The surface covered by this antibody was rich in charge. Acidic and basic side chains from helices, strands and loops surrounded a few nonpolar footholds, among them isoleucine and proline. It belonged to small ribosomal subunit protein eS24 from Methanomicrobia, and the sequence used may represent one domain of that protein.

Here is the target: MEIEITEERENRLLGRKEVFFRLCHQEEREKNSPSRPQARDALIKKLRCDPNLLVIDRMRTEFGKRETVGYAKIYESEDRLREIEREHIIKRNFGQGGEEEKGE

And here is the starting antibody Fv: VH: QVQLVQSGAEVKKPGASVKVSCKASGYTFTNYYMHWVRQAPGQGLEWMGRIDPNSGGAKYAPRLQDRVTMTRDTSTSTVYMELSSLRSEDTAVYYCARSRRFMINTLDYWGQGTTVTVSS VL: DVVMTQSPLSLPVTLGQPASISCKSSQSFESDYGDLFMNWFQQRPGQSPRRLIYEADIRDSGVPDRFSGSGSGTDFTLKISRVEAEDVGVYYCMQGLVLPPTFGQGTRLEIK

Folding the sequences together gives this model.
Amino acid sequence: MEIEITEERENRLLGRKEVFFRLCHQEEREKNSPSRPQARDALIKKLRCDPNLLVIDRMRTEFGKRETVGYAKIYESEDRLREIEREHIIKRNFGQGGEEEKGE
Amino acid sequence: QVQLVQSGAEVKKPGASVKVSCKASGYTFTNYYMHWVRQAPGQGLEWMGRIDPNSGGAKYAPRLQDRVTMTRDTSTSTVYMELSSLRSEDTAVYYCARSRRFMINTLDYWGQGTTVTVSS
Amino acid sequence: DVVMTQSPLSLPVTLGQPASISCKSSQSFESDYGDLFMNWFQQRPGQSPRRLIYEADIRDSGVPDRFSGSGSGTDFTLKISRVEAEDVGVYYCMQGLVLPPTFGQGTRLEIK
Repeated sequence: MEIEITEERENRLLGRKEVFFRLCHQEEREKNSPSRPQARDALIKKLRCDPNLLVIDRMRTEFGKRETVGYAKIYESEDRLREIEREHIIKRNFGQGGEEEKGE
Repeated sequence: QVQLVQSGAEVKKPGASVKVSCKASGYTFTNYYMHWVRQAPGQGLEWMGRIDPNSGGAKYAPRLQDRVTMTRDTSTSTVYMELSSLRSEDTAVYYCARSRRFMINTLDYWGQGTTVTVSS
Repeated sequence: DVVMTQSPLSLPVTLGQPASISCKSSQSFESDYGDLFMNWFQQRPGQSPRRLIYEADIRDSGVPDRFSGSGSGTDFTLKISRVEAEDVGVYYCMQGLVLPPTFGQGTRLEIK
């Protein structure tokens, strides 16, 4: 699985980096798209970002291309993240028990 | 060249406050968090907190959060750590150390250390 | 807090011989990036700490290649292939992922 950062910009007012990315998944064993935990791992490895400051806002698989496009945010602090970020995004990224999401 | 130069040694009485400075040079000051780590005589390393020099926001170790304040002055590229209500167990060498903002903390450069002695 | 446990705490070594220091974390991080936040520091007598290794196995600039890091999950190791007199000091591991960053207790390396 290969990751590309397509755009990266800093939002100083909200205290975060806003990152647009593409995941290319050319493996033919299964047609499943990358899970949110897999996408998080790829982003952390690519950016060396603090995993506790990273949220994936949304991602969508472009089925015919074996590609997933997404939007992520990296906050300057956990306090800033909890202050600004929406609760359901926090839960999807840091949910109790660390449950893996499949097929997104 | 990256340098972190700290203020000189301090001798304080119990109950007083101390303010240690850390002046950064050789890099873009606002791109790096500044951490403070202390070391009591013969002891290991204890993290005290970190400040984001861009926002001025800080996160403190829970054990110290009621007594420690970190501030910065972007015009002089200087971070300050103030510890109040000093006790003898606060006798230590105090270090500043940086890590890249938004990234996993690695503490890649350290200041020379500032000895603070608290004695009656 | 994540507890980092070093062993041994005291390591007398004959000059020219290998040395090995273990660091175990109380917590395993559940991803392929679990090694990225493991760091090793050297503190020579009377000096501030100096980063030796980051991302578990990458030597910092200017660090001799006799130093190497390895490990994954909860178990990490710093090795010195041939100890030299200048290697005397205290070695610390640190996890930098979860605030607060936490250090091992330190391993004092001495020439015997």

Every structure and binding effect we will discuss was computed, and none was measured. Residues are numbered sequentially along each chain, without an antibody numbering scheme. Antibody residues carry a heavy-chain or light-chain label, and all others are the target's.

At the start, heavy-chain Phe102 in CDR-H3 lay against the target's Arg16, Lys17, Ile74, Tyr75 and Glu76, while the light chain covered the stretch from Asp41 to Pro51. In each round, a script made swaps in the running best, and the variant was compared with it.

## Round 1

Heavy-chain R50K/D52N with light-chain E55K was predicted to bind far more weakly, and no reliable pose emerged. Light-chain Glu55 in CDR-L2 had formed a salt bridge with the target's Arg48. Lysine would turn that attraction into repulsion, a plausible cause, though the CDR-H2 swaps near Glu76 may also have contributed.

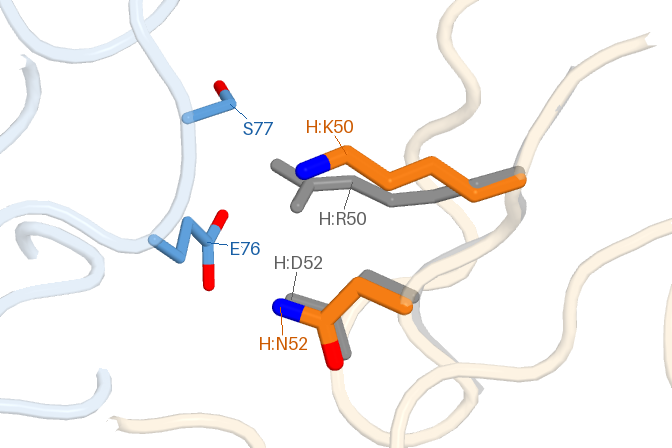
Heavy-chain R50K/D52N is overlaid on the earlier pose near Glu76 and Ser77, with old side chains gray, new ones orange and target residues blue. In every panel, a dashed line is a polar contact in that particular model; only those that persist from model to model count as bonds in the text.

## Round 2

Heavy-chain F102L with light-chain Y33R/L36I scored far below the running best and could not be placed with confidence. Leucine removed the aromatic ring of heavy-chain Phe102, and arginine replaced the light-chain tyrosine resting on Asp41, Ile44 and Pro51. Either loss of flat packing surface could have been costly.

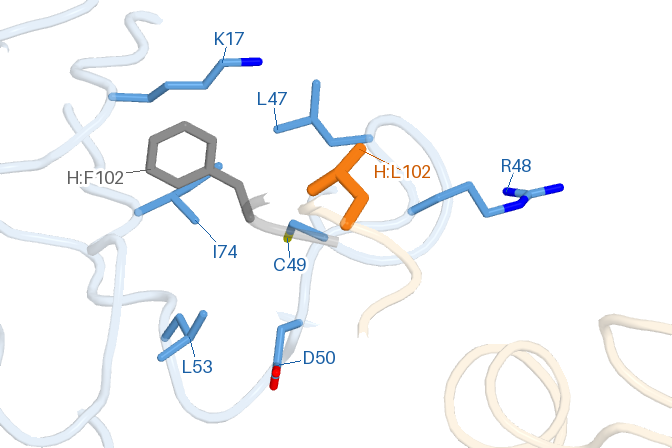
Heavy-chain F102L is overlaid on the earlier pose near Lys17, Asp50 and Ile74.

## Round 3

With heavy-chain S55K and light-chain Y33K/L36Y, the modelled interface deteriorated sharply, leaving the pose uncertain. Light-chain Tyr33 and Leu36 had together covered Ile44, Lys45 and Arg48. A flexible lysine and a bulkier tyrosine may have fitted that partly basic patch poorly.

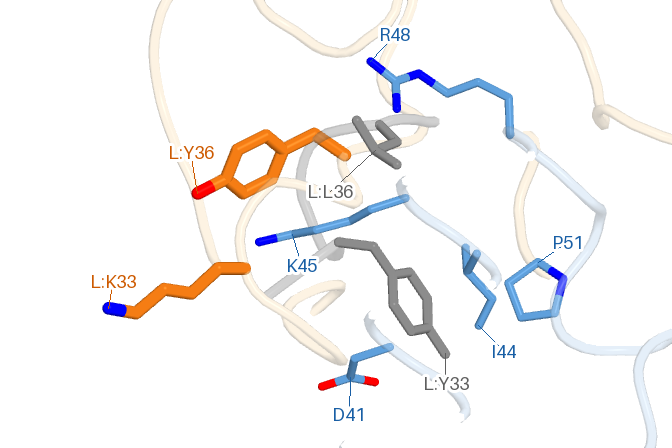
Light-chain Y33K/L36Y is superimposed on the earlier pose beside Ile44, Lys45, Arg48 and Pro51.

## Round 4

Heavy-chain N54G/F102Y/I104P was expected to reduce affinity greatly. Heavy-chain Asn54 had hydrogen-bonded to Arg12, and heavy-chain Ile104 had shared a backbone hydrogen bond with Arg48. Proline lacks an amide hydrogen and restricts loop shape, so it is a suspect, but there was no dependable structure to check.

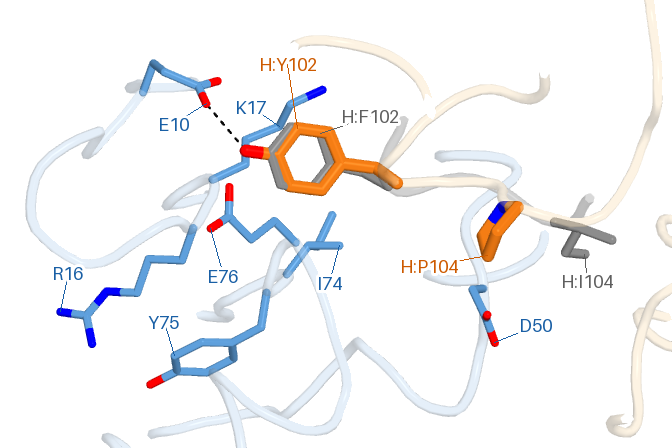
Heavy-chain F102Y/I104P appears with Lys17, Asp50, Ile74 and Glu76.

## Round 5

Heavy-chain I104L with light-chain M38G/V98F was predicted to impair binding severely, and its placement was unresolved. The old contacts explain little: heavy-chain Ile104 bonded through its backbone, light-chain Val98 only grazed Asn52, and light-chain Met38 made no lasting contact. Glycine may have removed internal support for CDR-L1.

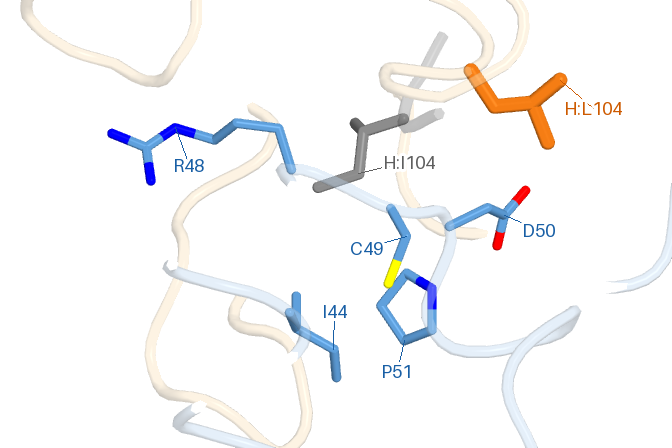
Heavy-chain I104L is overlaid on the earlier pose near Arg48, Cys49 and Asp50.

## Round 6

Next came heavy-chain F102N with light-chain L36Y/L97H, which scored far below the running best and gave no trustworthy pose. A small amide replaced the broadly packed phenylalanine, and histidine replaced the light-chain leucine against Pro51. Both probably gave up useful nonpolar contact.

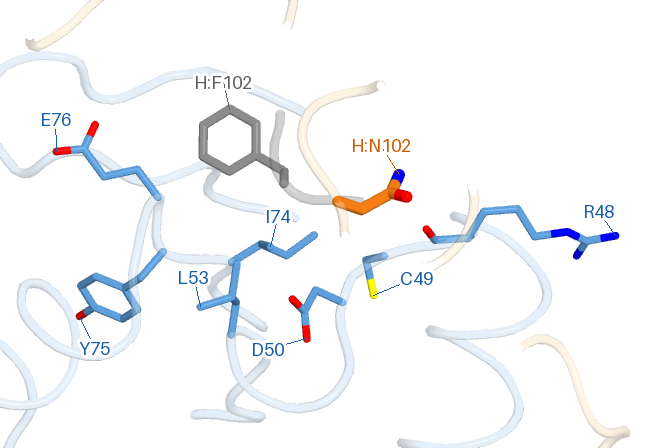
Heavy-chain F102N is set on the earlier pose beside Asp50, Ile74 and Tyr75.

## Round 7

Light-chain S31K/D32K/L36H was predicted to bind much more weakly. Lysines near the target's Asp41 might look attractive, but Lys45 was also close, and histidine replaced a leucine lying against Lys45 and Arg48. Excess positive charge or poorer packing could be responsible, although the new geometry remained unclear.

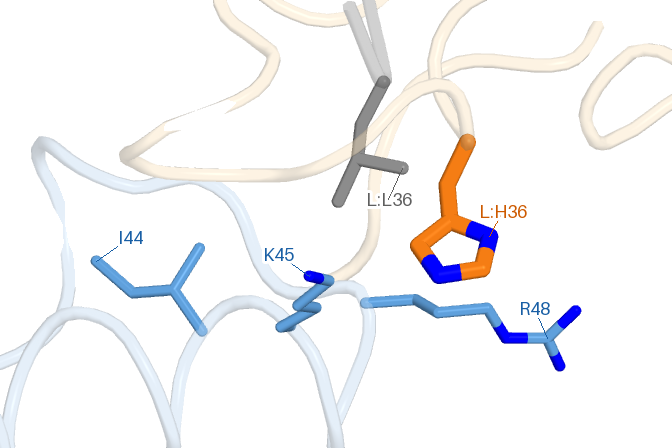
Light-chain L36H is shown with Ile44, Lys45 and Arg48.

## Round 8

Heavy-chain D52F, on its own, scored below the running best. The aspartate had sat near the target's Glu76, so the swap removed a like-charge pairing, yet no convincing pose resulted. Perhaps the large ring was hard to accommodate in the interface as it then stood.

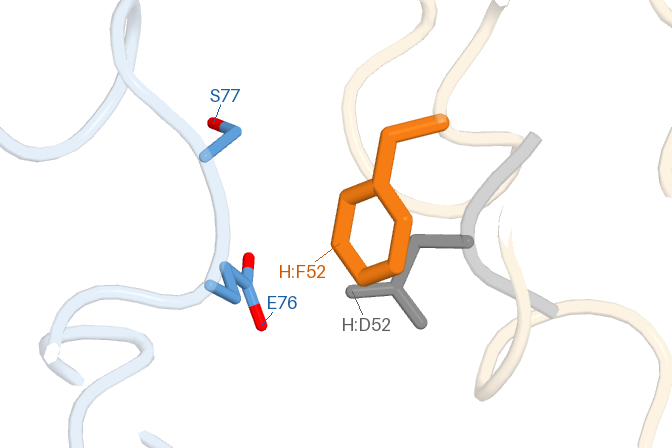
Heavy-chain D52F appears beside Glu76 and Ser77.

## Round 9

Light-chain D32S, also alone, was expected to enhance affinity, and it became the running best. The aspartate in CDR-L1 had been close to the target's Asp41, whereas serine only brushed Asp41 and Lys45. With so little new contact, the likely benefit was relief from charge repulsion.

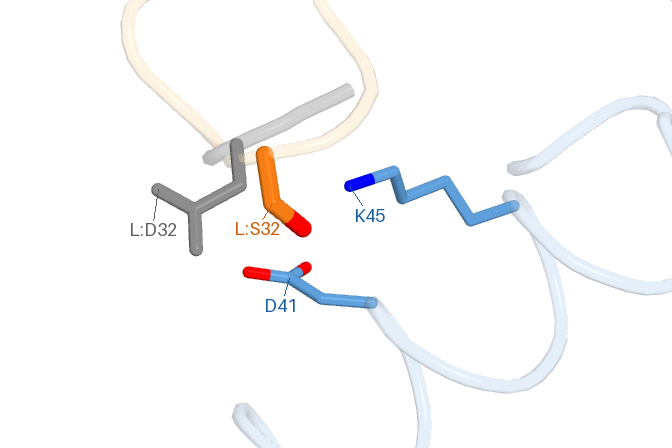
Light-chain D32S appears beside Asp41 and Lys45.

## Round 10

With heavy-chain N31T/F102W and light-chain V98S, the modelled interface deteriorated. Tryptophan kept the phenylalanine's packing partners but lost its backbone hydrogen bond with Asp50, suggesting that the larger ring displaced the loop. Neither the threonine nor the serine held a contact. Light-chain Leu97 also lost a backbone hydrogen bond to Asn52, although light-chain Tyr33 gained packing against Lys45.

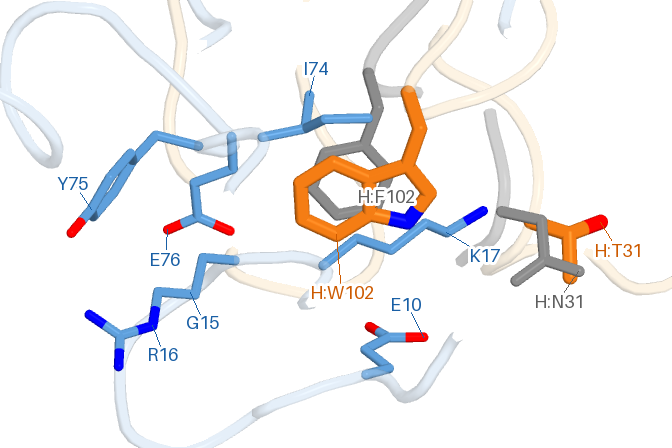
Heavy-chain N31T/F102W is shown with Glu10, Arg16, Lys17, Ile74 and Glu76.

## Round 11

Heavy-chain R101N with light-chain E55Y/L97F was predicted to impair binding greatly, and no pose could be trusted. Heavy-chain Arg101 had formed salt bridges with Glu10 and Glu76, as light-chain Glu55 had with Arg48. Neutral replacements could not keep those pairings, which probably accounted for part of the loss.

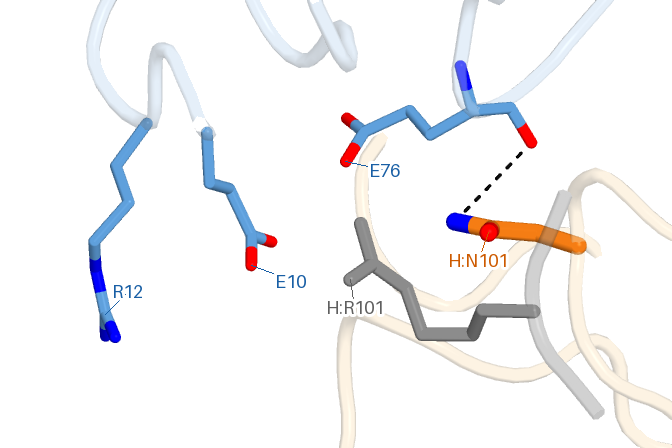
Heavy-chain R101N is shown among Glu10, Arg12 and Glu76.

## Round 12

Heavy-chain N54G/F102Y/I104T scored far below the running best, with no well-defined placement. Glycine removed the side chain that bonded to Arg12, tyrosine added a hydroxyl to the packed ring, and threonine offered less nonpolar surface where isoleucine had leaned on Arg48. Their effects could not be separated.

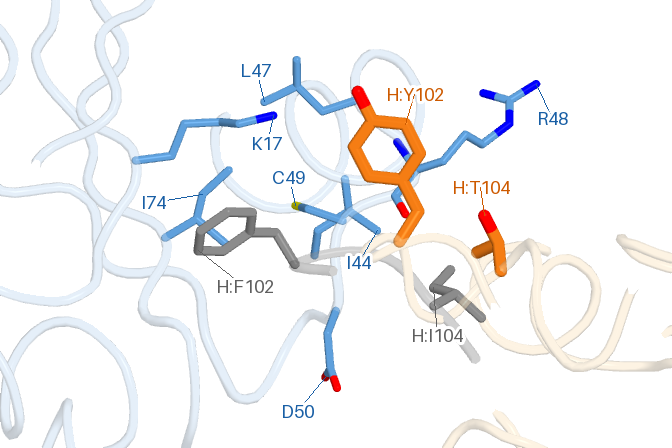
Heavy-chain F102Y/I104T is overlaid on the earlier pose near Lys17, Arg48, Asp50 and Ile74.

## Round 13

Heavy-chain N31R/D52F with light-chain D35W was predicted to bind more tightly, and all three swaps were carried forward. Two previously idle positions joined the interface: heavy-chain Arg31 formed a salt bridge with Glu76, despite the nearby Arg12, and light-chain Trp35 lay against Arg48. Heavy-chain Phe52 replaced a like-charge encounter with packing against Glu76 and Ser77.

The pose also shifted. Heavy-chain Arg100 gained a hydrogen bond to the Arg48 backbone while heavy-chain Ile104 lost its own. Heavy-chain Met103 reached Cys49, and heavy-chain Phe102 left Glu10 and Arg16. Recall that heavy-chain D52F alone had scored lower; its companions may have made room for the ring or outweighed its cost.

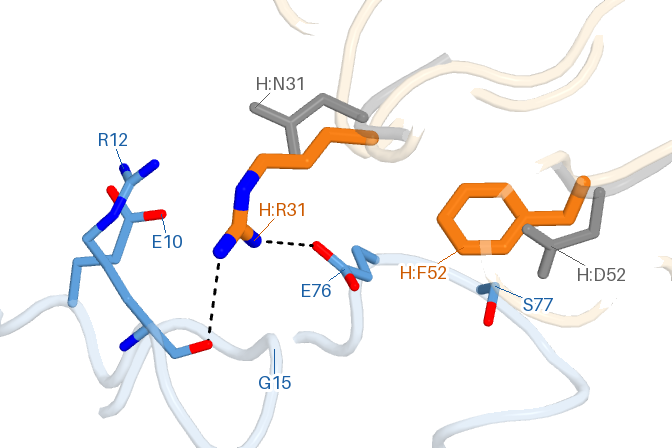
Heavy-chain N31R/D52F appears near Arg12, Glu76 and Ser77, with the old binder laid onto the new pose.

## Round 14

Heavy-chain R101L/F102Y with light-chain S31V was expected to reduce affinity sharply, and its pose was uncertain. Light-chain Ser31 had no stable contact to lose, but heavy-chain Arg101 had still paired with Glu10 and Glu76. As in round 11, removing that positive charge was a likely source of trouble.

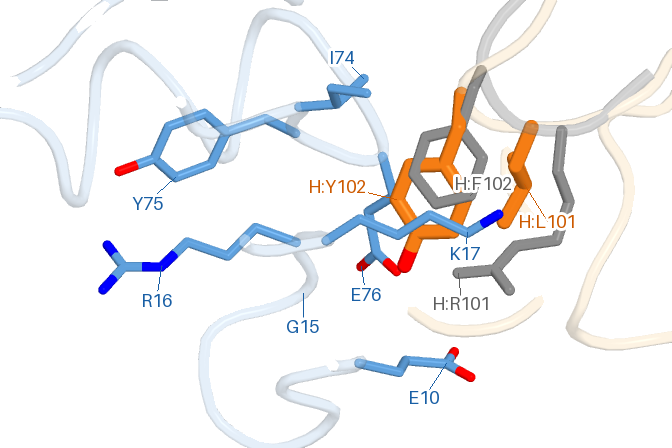
Heavy-chain R101L/F102Y is shown with Glu10, Lys17, Ile74 and Glu76.

## Round 15

Heavy-chain Y33P/S55G/F102Y was predicted to bind more weakly. The new tyrosine kept the phenylalanine's contacts and added a hydrogen bond to Glu10. However, heavy-chain Tyr33 had touched Ser77 and bonded to the Glu78 backbone, and heavy-chain Ser55 had bonded to Asp79. Proline and glycine kept none of this, which apparently outweighed any gain.

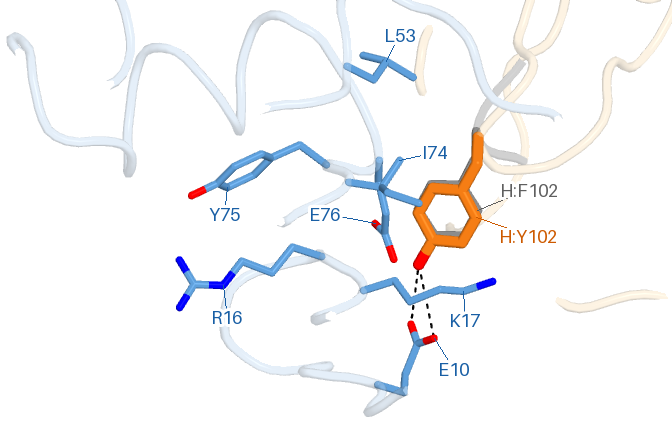
Heavy-chain F102Y appears with Glu10, Lys17, Ile74 and Tyr75.

## Round 16

Under heavy-chain F102V and light-chain E30Y/F37Y, the modelled interface deteriorated badly, leaving no reliable arrangement. Valine was probably too short to span Lys17 and Ile74 through Glu76. An added hydroxyl may also have disturbed the fit of light-chain Phe37 against Asp50 and Pro51.

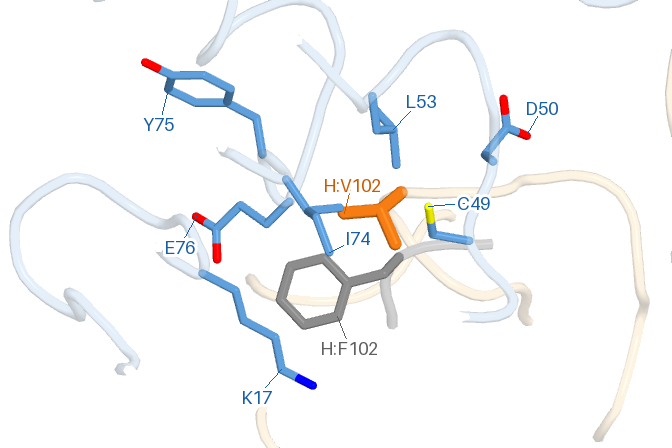
Heavy-chain F102V is superimposed on the earlier pose near Lys17, Asp50 and Ile74.

## Round 17

Heavy-chain F102Y/I104M with light-chain S31T scored far below the running best. Tyrosine preserved the ring's contacts, and threonine stayed clear of the target. Methionine still touched Leu53 and Glu78 but lost the isoleucine's packing and backbone hydrogen bond with Asp50, and heavy-chain Arg100 lost its bond to Arg48. The branched isoleucine may have helped hold CDR-H3 in shape.

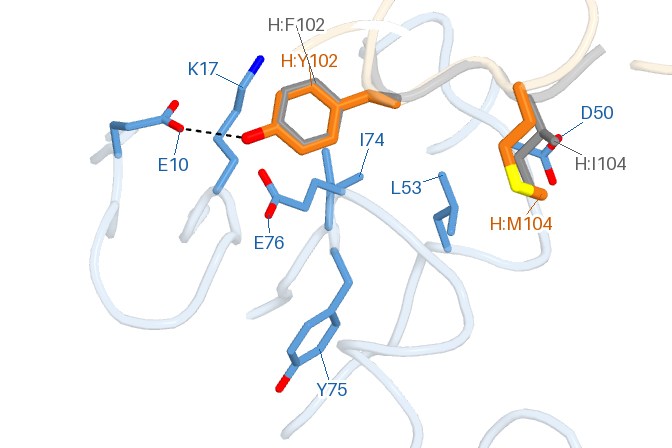
Heavy-chain F102Y/I104M is shown with Lys17, Asp50, Leu53 and Ile74.

## Round 18

Heavy-chain N54G/G57A/F102Y was predicted to improve binding and became the running best. Tyrosine kept the ring's contacts and hydrogen-bonded to Glu10, alanine rested on Asp79 where glycine had only skimmed it, and heavy-chain Arg31 gained packing against Glu76. Heavy-chain Asn54 had by then merely grazed Glu76, so losing that contact probably cost little.

Rounds 4 and 12 had also included heavy-chain N54G/F102Y, but they preceded the pose shift and replaced heavy-chain Ile104 too. The value of these swaps therefore seemed to depend on their company.

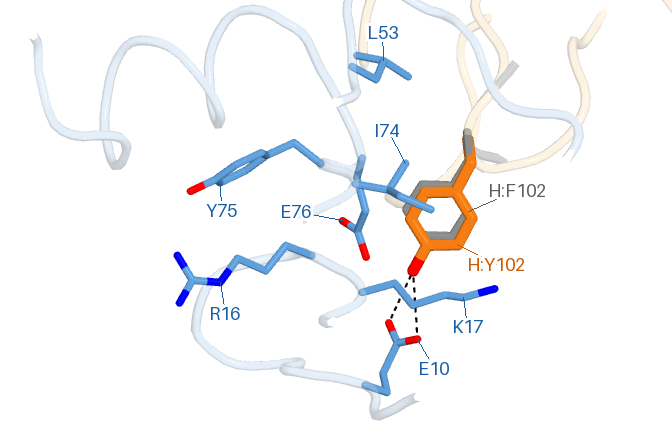
Heavy-chain F102Y is shown among Glu10, Lys17, Ile74, Tyr75 and Glu76.

## What this target wants

The best design overall came from round 18: VH: QVQLVQSGAEVKKPGASVKVSCKASGYTFTRYYMHWVRQAPGQGLEWMGRIFPGSGAAKYAPRLQDRVTMTRDTSTSTVYMELSSLRSEDTAVYYCARSRRYMINTLDYWGQGTTVTVSS VL: DVVMTQSPLSLPVTLGQPASISCKSSQSFESSYGWLFMNWFQQRPGQSPRRLIYEADIRDSGVPDRFSGSGSGTDFTLKISRVEAEDVGVYYCMQGLVLPPTFGQGTRLEIK

It carried heavy-chain N31R/D52F/N54G/G57A/F102Y and light-chain D32S/D35W. It scored far above the start, and its interface was modelled with confidence.

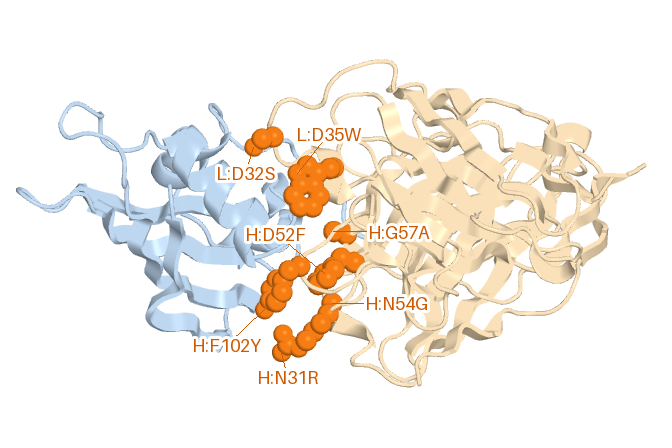
The final complex shows the target in pale blue and the binder in pale orange, with side chains that differ from the start as orange spheres.

The predictions favored an interface built around CDR-H3. Heavy-chain Arg101 supplied a positive charge for Glu10 and Glu76. Heavy-chain position 102 suited a single aromatic ring against Lys17 and Ile74 through Glu76, with tyrosine able to reach Glu10. That residue and the branched, nonpolar heavy-chain Ile104 both held Asp50 through backbone hydrogen bonds.

Along the target's acidic stretch from Glu76 to Asp79, the favored design offered positive charge from heavy-chain Arg31 and Arg50, rings from heavy-chain Tyr33 and Phe52, and small side chains at heavy-chain Ser55 and Ala57. Between Asp41 and Pro51, it offered aromatic or nonpolar packing from light-chain Tyr33, Trp35, Leu36, Phe37 and Leu97, a small neutral residue at light-chain position 32, and acidic light-chain Glu55 for Arg48.

The predictions disfavored an acid beside Asp41, along with variants that removed the salt bridges, replaced heavy-chain Ile104, or traded the ring at heavy-chain position 102 for a smaller side chain or tryptophan. Most of these lessons are inferences from grouped swaps, and only light-chain D32S showed a predicted benefit on its own.